Side-chain substitutions in a minibinder against a bacterial SIS domain

The target was the SIS domain of glutamine--fructose-6-phosphate aminotransferase [isomerizing] from Streptococcus agalactiae serotype III.

Target sequence: IIKSVQEADRLYILAAGTSYHAGFAAKTMIEKLTDTPVELGVSSEWGYNMPLLSKKPMFILLSQSGETADSRQVLVKANEMGIPSLTITNVPGSTLSREATYTMLIHAGPEIAVASTKAYTAQVATLAFLAKAVGEANGK

Starting minibinder: QIIVFSPKEKAVLRYVADEGAEKLEELYEEAEEEGMSDEEFIERFVDMMMEILDEALEKFGAVRANQ

Nothing was measured in an assay, and all structures and effects on binding are a model's predictions.

The first candidate carried Ile42→Leu in the binder's second helix, where isoleucine rested against target His21 and Phe24. The substitution was predicted to be tolerated, and the starting design remained the parent, the best design so far. Leucine kept target Phe24 and exchanged His21 for Ala25, apparently an even trade.

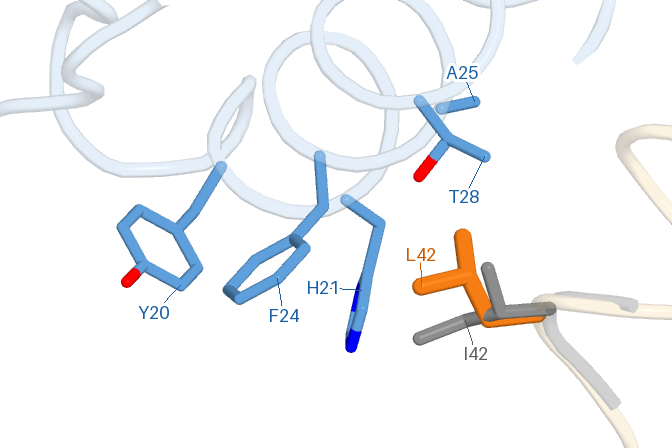
Ile42→Leu near target His21, Phe24 and Ala25, with the old side chain gray, the new one orange and target residues blue. Dashes in these pictures mark polar contacts in a single prediction; the discussion ignores those that don't recur across predictions.

Met50→Leu, further along that helix, replaced a side chain lying against target Met29. Affinity was expected to stay about the same, and the parent was kept. Leucine also reached Met29, suggesting that either hydrophobic residue could cover this spot, and binder Glu43 gained a salt bridge to target Lys32.

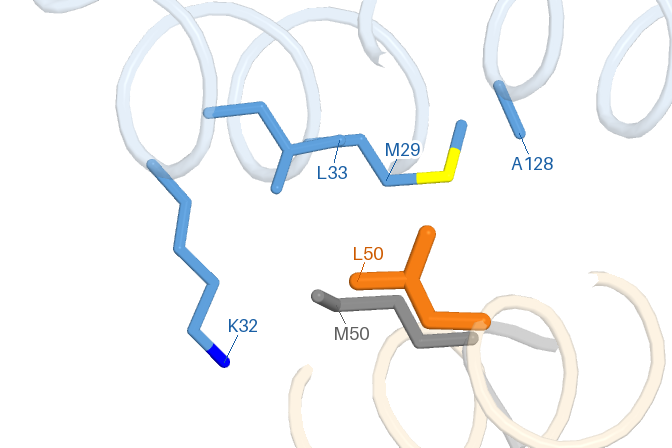
Met50→Leu beside target Met29, Lys32, Leu33 and Ala128.

Asp54→Asn removed the charge from a second-helix residue that formed a salt bridge with target Lys132. This was predicted to be tolerated but was not adopted. Asparagine only grazed the lysine, and binder Leu53 lost contact with it, so the ion pair seemed dispensable in this parent.

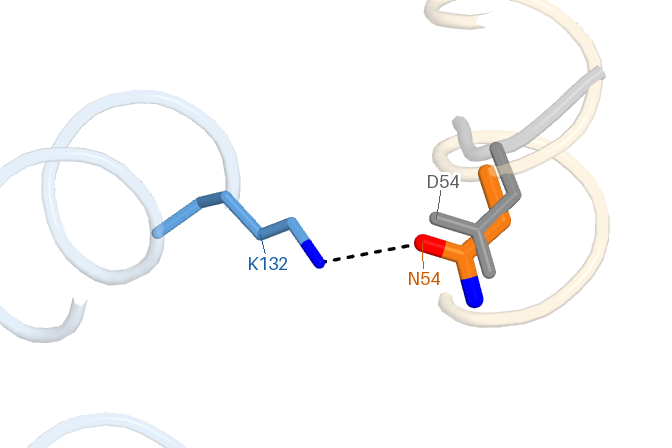
Asp54→Asn with target Lys132.

Arg14→Met + Ala21→Lys + Val46→Ile altered both helices. In the first, Arg14 brushed the target loop from His107 to Gly109, and Ala21 sat against target Thr117 and Lys118. In the second, Val46 met target Ala25, Thr28 and Met29. The candidate was expected to reduce affinity and was dropped. Isoleucine preserved valine's contacts, but Lys21 placed a positive charge beside target Lys118, whose salt bridge switched from binder Asp18 to Glu25. Binder Ala17 also lost its backbone hydrogen bond to target Thr121. Repulsion was a plausible cause, though no substitution was tested alone.

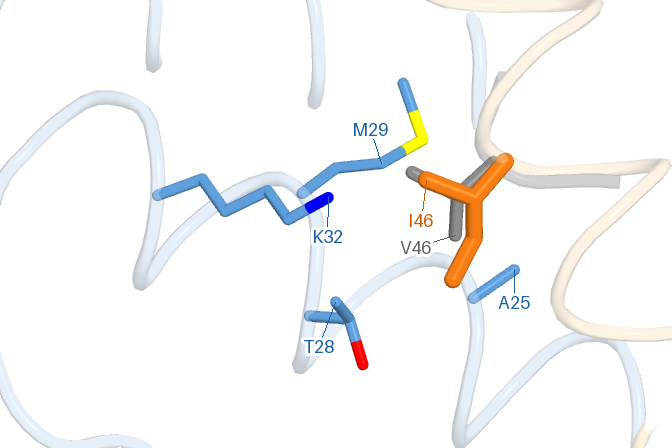
Val46→Ile among target Ala25, Thr28, Met29 and Lys32.

Ala65→Leu enlarged a residue in the binder's C-terminal tail that had no lasting contact with the target. Predicted to be advantageous, it gave the new parent. Leucine found no steady partner either, so the contacts did not explain the gain.

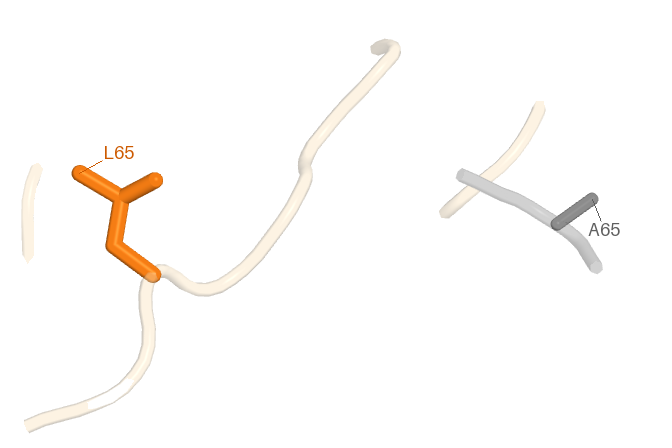
Ala65→Leu, with the old binder laid onto the new pose and no target residue near enough to draw.

Next came Leu13→Phe + Asp18→Asn + Leu53→Phe. In the first helix, Leu13 touched target Ala125 and Phe129, while Asp18 now only skimmed target Lys118. In the second, Leu53 lay against target Ala128 and Lys132. The combination was predicted to be damaging and was discarded. Both rings kept the leucines' partners, with Phe13 adding target His107 and Thr126, and Phe53 adding target Phe129. Extra contact evidently did not ensure a better fit. The rings may have crowded this target helix, although the lost charge could also have mattered.

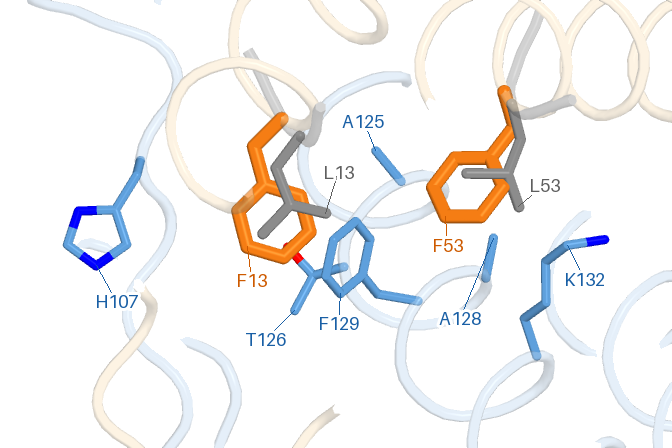
Leu13→Phe and Leu53→Phe around target His107, Ala125, Phe129 and Lys132.

In Val16→Thr + Asp18→Asn + Met50→Leu, the outgoing first-helix valine contacted target Ala125, the aspartate lay just within reach of target Lys118, and the methionine covered target Met29 and Leu33. Little change in affinity was expected, and the parent stayed. Threonine, similar to valine in shape, retained Ala125, asparagine remained marginal, and leucine held only Met29. The tolerance of Asn18 here pointed tentatively to the phenylalanines as the preceding candidate's problem.

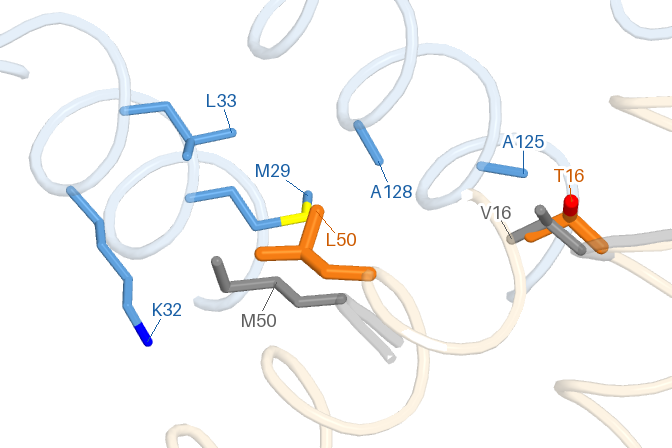
Met50→Leu and Val16→Thr with target Met29, Leu33 and Ala125.

Val63→Ser made a tail residue polar where valine had no regular target partner. It was predicted to be tolerated and was not carried forward. Serine likewise stayed clear of the target, which probably explained the indifference.

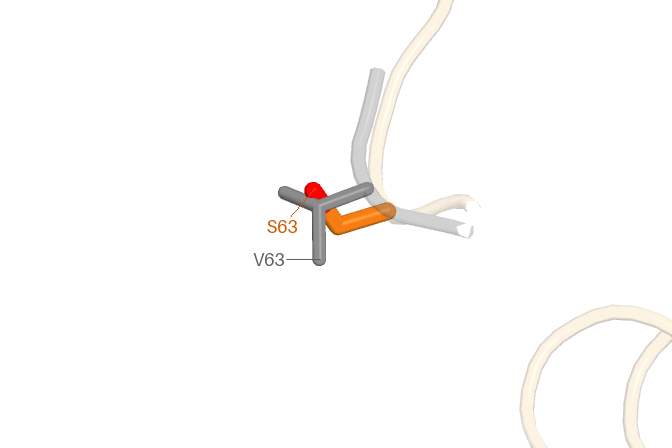
Val63→Ser, with no target residue close enough to show.

Leu13→Thr + Gly20→Glu + Phe45→Ser changed residues facing the target from both helices. Leu13 leaned on target Ala125 and Phe129, Gly20 lightly touched target Thr121, and Phe45 covered target His21 and Ala25. The candidate was predicted to be severely damaging and was rejected. It could not be placed reliably on the target, leaving its contacts unknown. Small polar residues may have stripped away hydrophobic packing, and glutamate may have lacked room where glycine had been, but these effects could not be separated.

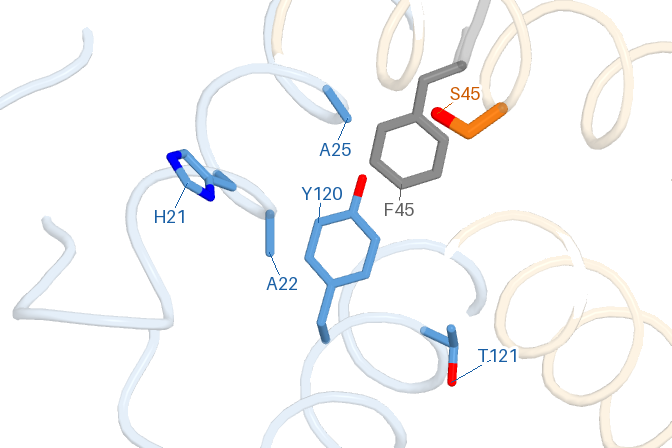
Phe45→Ser near target His21, Ala25, Tyr120 and Thr121.

Arg64→Pro replaced a tail arginine that made no persistent contact with the target. This was expected to enhance affinity, and the candidate became the parent. Proline settled against target Phe129, Lys132 and Ala133, and the neighbouring binder Leu65 now reached target Phe129 and Leu130. Binder Arg14 also gained a backbone hydrogen bond with target His107. Proline's ring restricts the backbone and offers a nonpolar surface, both of which probably helped the tail lie against the target.

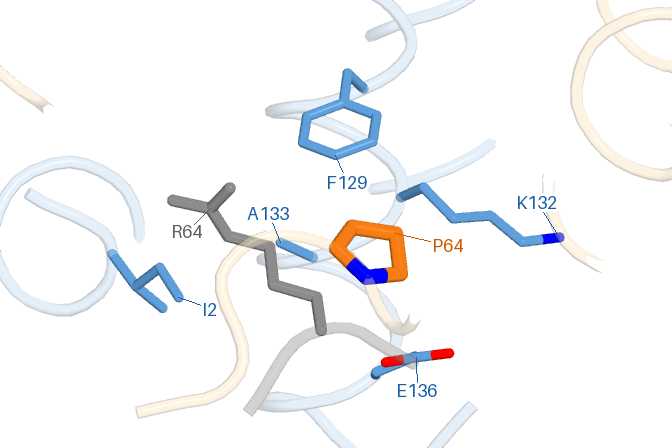
Arg64→Pro with target Phe129, Lys132 and Ala133.

Phe5→Tyr + Glu25→Lys + Met50→Leu followed. Phe5, in the binder's N-terminal segment, lay among target Met104, His107 and Phe129. Glu25, in the first helix, touched target Thr117, and Met50 met target Met29 and Leu33. The set was predicted to be advantageous, and all three substitutions entered the parent. Tyrosine kept the ring's contacts and added a hydrogen bond to the backbone of target Leu105, while binder Ile2 gained contact with target Thr103 and Leu105. Lys25 had no steady partner, and Leu50 kept only target Met29. The tyrosine hydroxyl offered a likely explanation, since Leu50 had seemed neutral earlier, but its contribution was not isolated.

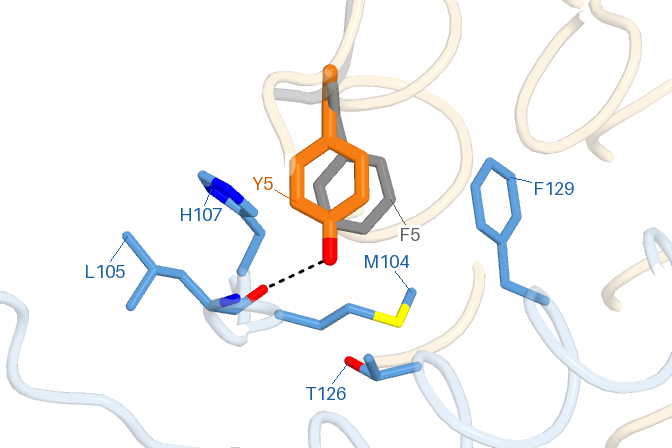
Phe5→Tyr among target Met104, Leu105, His107 and Phe129.

Pro64→Lys exchanged the tail residue resting on target Phe129, Lys132 and Ala133. The substitution was expected to reduce affinity, so proline stayed. Lysine maintained none of those contacts, and binder Tyr5 lost target Phe129. Like the earlier arginine, a long, flexible cation appeared less suited to this patch than a compact ring.

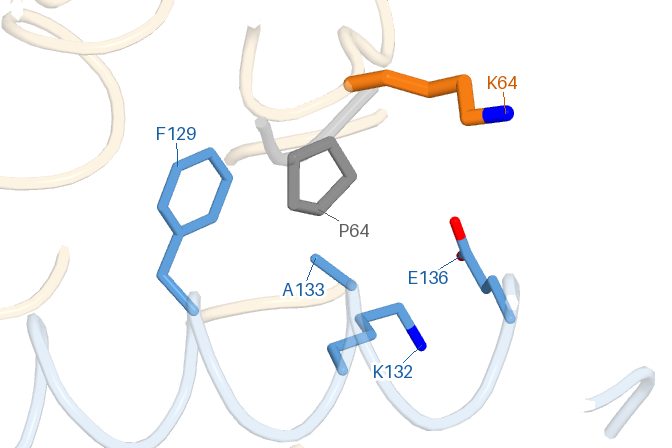
Pro64→Lys beside target Phe129, Lys132, Ala133 and Glu136.

Glu9→Asp shortened a first-helix side chain that lay against target Phe129. Although it conserved the charge, it was predicted to be strongly damaging and was not kept. Aspartate still touched Phe129, but binder Arg14 and Ala17 lost target Ala108, and binder Asp18 lost its hydrogen bond to the backbone of target Gly109. Arg14 also came near the like charge of target Lys118. Aspartate favors helices less than glutamate does and may have disturbed the seating of this one, since the local contact did not explain so large an effect.

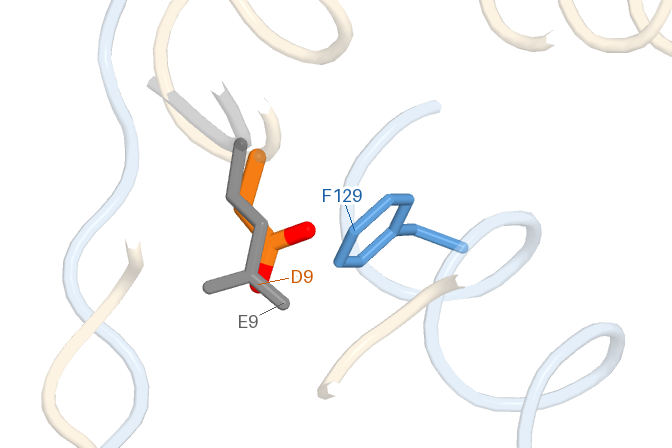
Glu9→Asp with target Phe129.

In Val16→Thr + Glu33→Arg + Ile42→Leu, the valine rested on target Ala125, the first-helix glutamate had no steady target contact, and the isoleucine by now only grazed target His21, Phe24 and Thr28. The candidate was expected to reduce affinity greatly and was set aside. Threonine kept Ala125, and leucine met target Phe24 and Ala25, but binder Lys10, Arg14 and Asp18 lost their respective contacts with target His107, Ala108 and Gly109. Thr16 and Leu42 had been tolerated in earlier parents, so the cause may have been Arg33, the combination or the changed background.

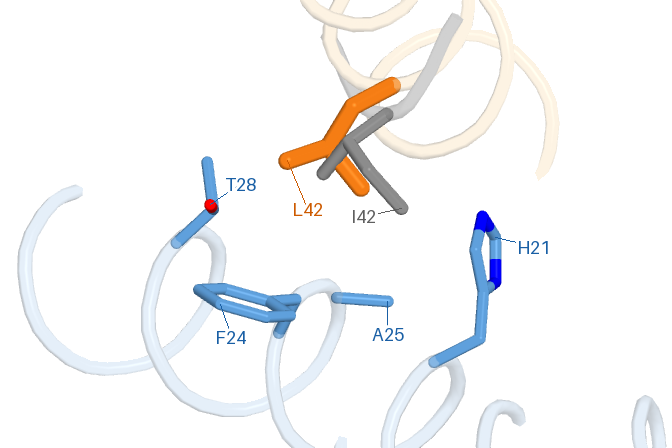
Ile42→Leu facing target His21, Phe24, Ala25 and Thr28.

Asp54→Glu lengthened the second-helix acid paired with target Lys132. It was predicted to be tolerated, leaving the parent unchanged. Glutamate preserved the salt bridge, presumably because the flexible lysine could accommodate either length.

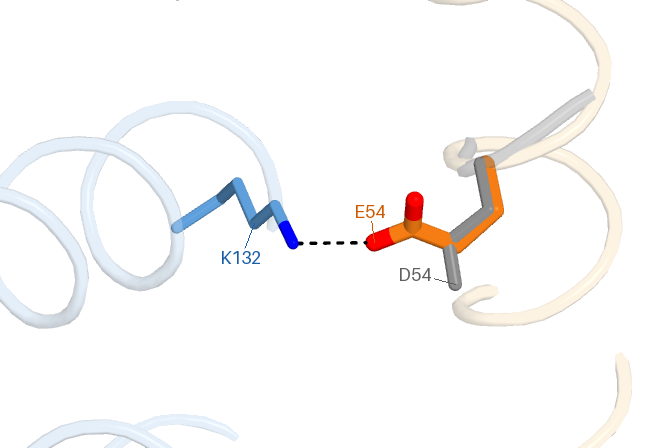
Asp54→Glu with target Lys132.

Tyr28→Ile + Asp54→Asn + Val63→Ser replaced a first-helix tyrosine with no lasting target contact, the acid bridging to target Lys132, and a tail valine that brushed target Glu136. Together they were predicted to be damaging, and the parent was retained. Asparagine formed a hydrogen bond to Lys132, while Ile28 and Ser63 had no steady partners. Binder Lys10, Ala17 and Asp18 lost contacts with the target's His107 to Gly109 loop. Because Asn54 and Ser63 had each been tolerated before, an indirect effect of Ile28 on the first helix was possible, though unproven.

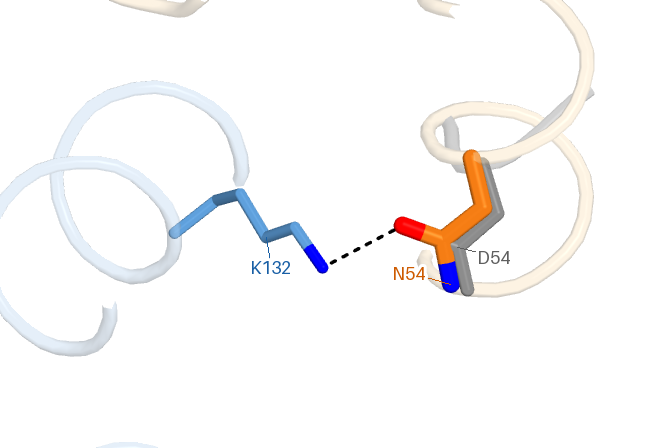
Asp54→Asn beside target Lys132.

The best design overall carried Phe5→Tyr + Glu25→Lys + Met50→Leu + Arg64→Pro + Ala65→Leu. Together these were expected to enhance affinity greatly over the start, and the interface was modelled with confidence.

Final sequence: QIIVYSPKEKAVLRYVADEGAEKLKELYEEAEEEGMSDEEFIERFVDMMLEILDEALEKFGAVPLNQ

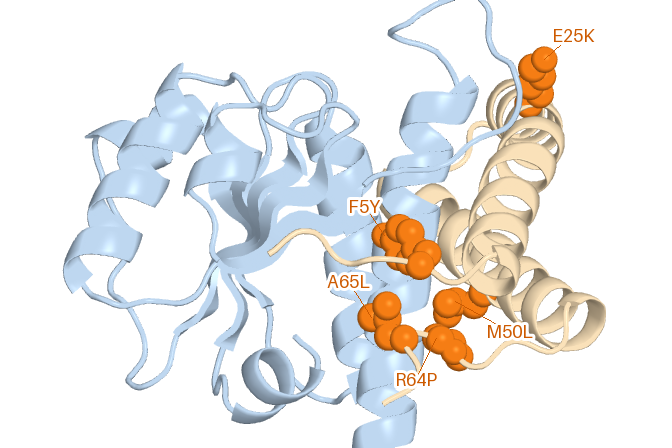
The whole final complex, with the target pale blue, the binder pale orange and side chains that differ from the start as orange spheres.

The predictions favored a binder that covered the target's helices with nonpolar side chains and attached at both ends. At the N-terminus, binder Gln1 and Ile3 paired with the backbone of target Thr103, and Tyr5 supplied both a ring and a hydrogen bond. At the C-terminus, a rigid Pro64 and a hydrophobic Leu65 suited the patch around target Phe129 and Ala133. Between them, binder Val12, Leu13, Val16, Phe45, Val46, Met49, Leu50 and Leu53 provided most of the hydrophobic face, with small alanines at 17 and 21. Binder Asp18, Asp47 and Asp54 met target Lys118, Lys32 and Lys132, although position 54 also accepted glutamate and, in the starting design, asparagine.

The clearest choices to avoid in the binder were aspartate in place of Glu9 and a long cation in place of Pro64. Combined substitutions argued less firmly against a positive charge at 21, aromatic bulk at 13 and 53, glutamate at 20, and small polar residues at 13 and 45. The predictions also favored keeping the binder's first helix against the target's His107 to Gly109 loop, where several candidates with reduced expected affinity lost contact even though their substitutions lay elsewhere.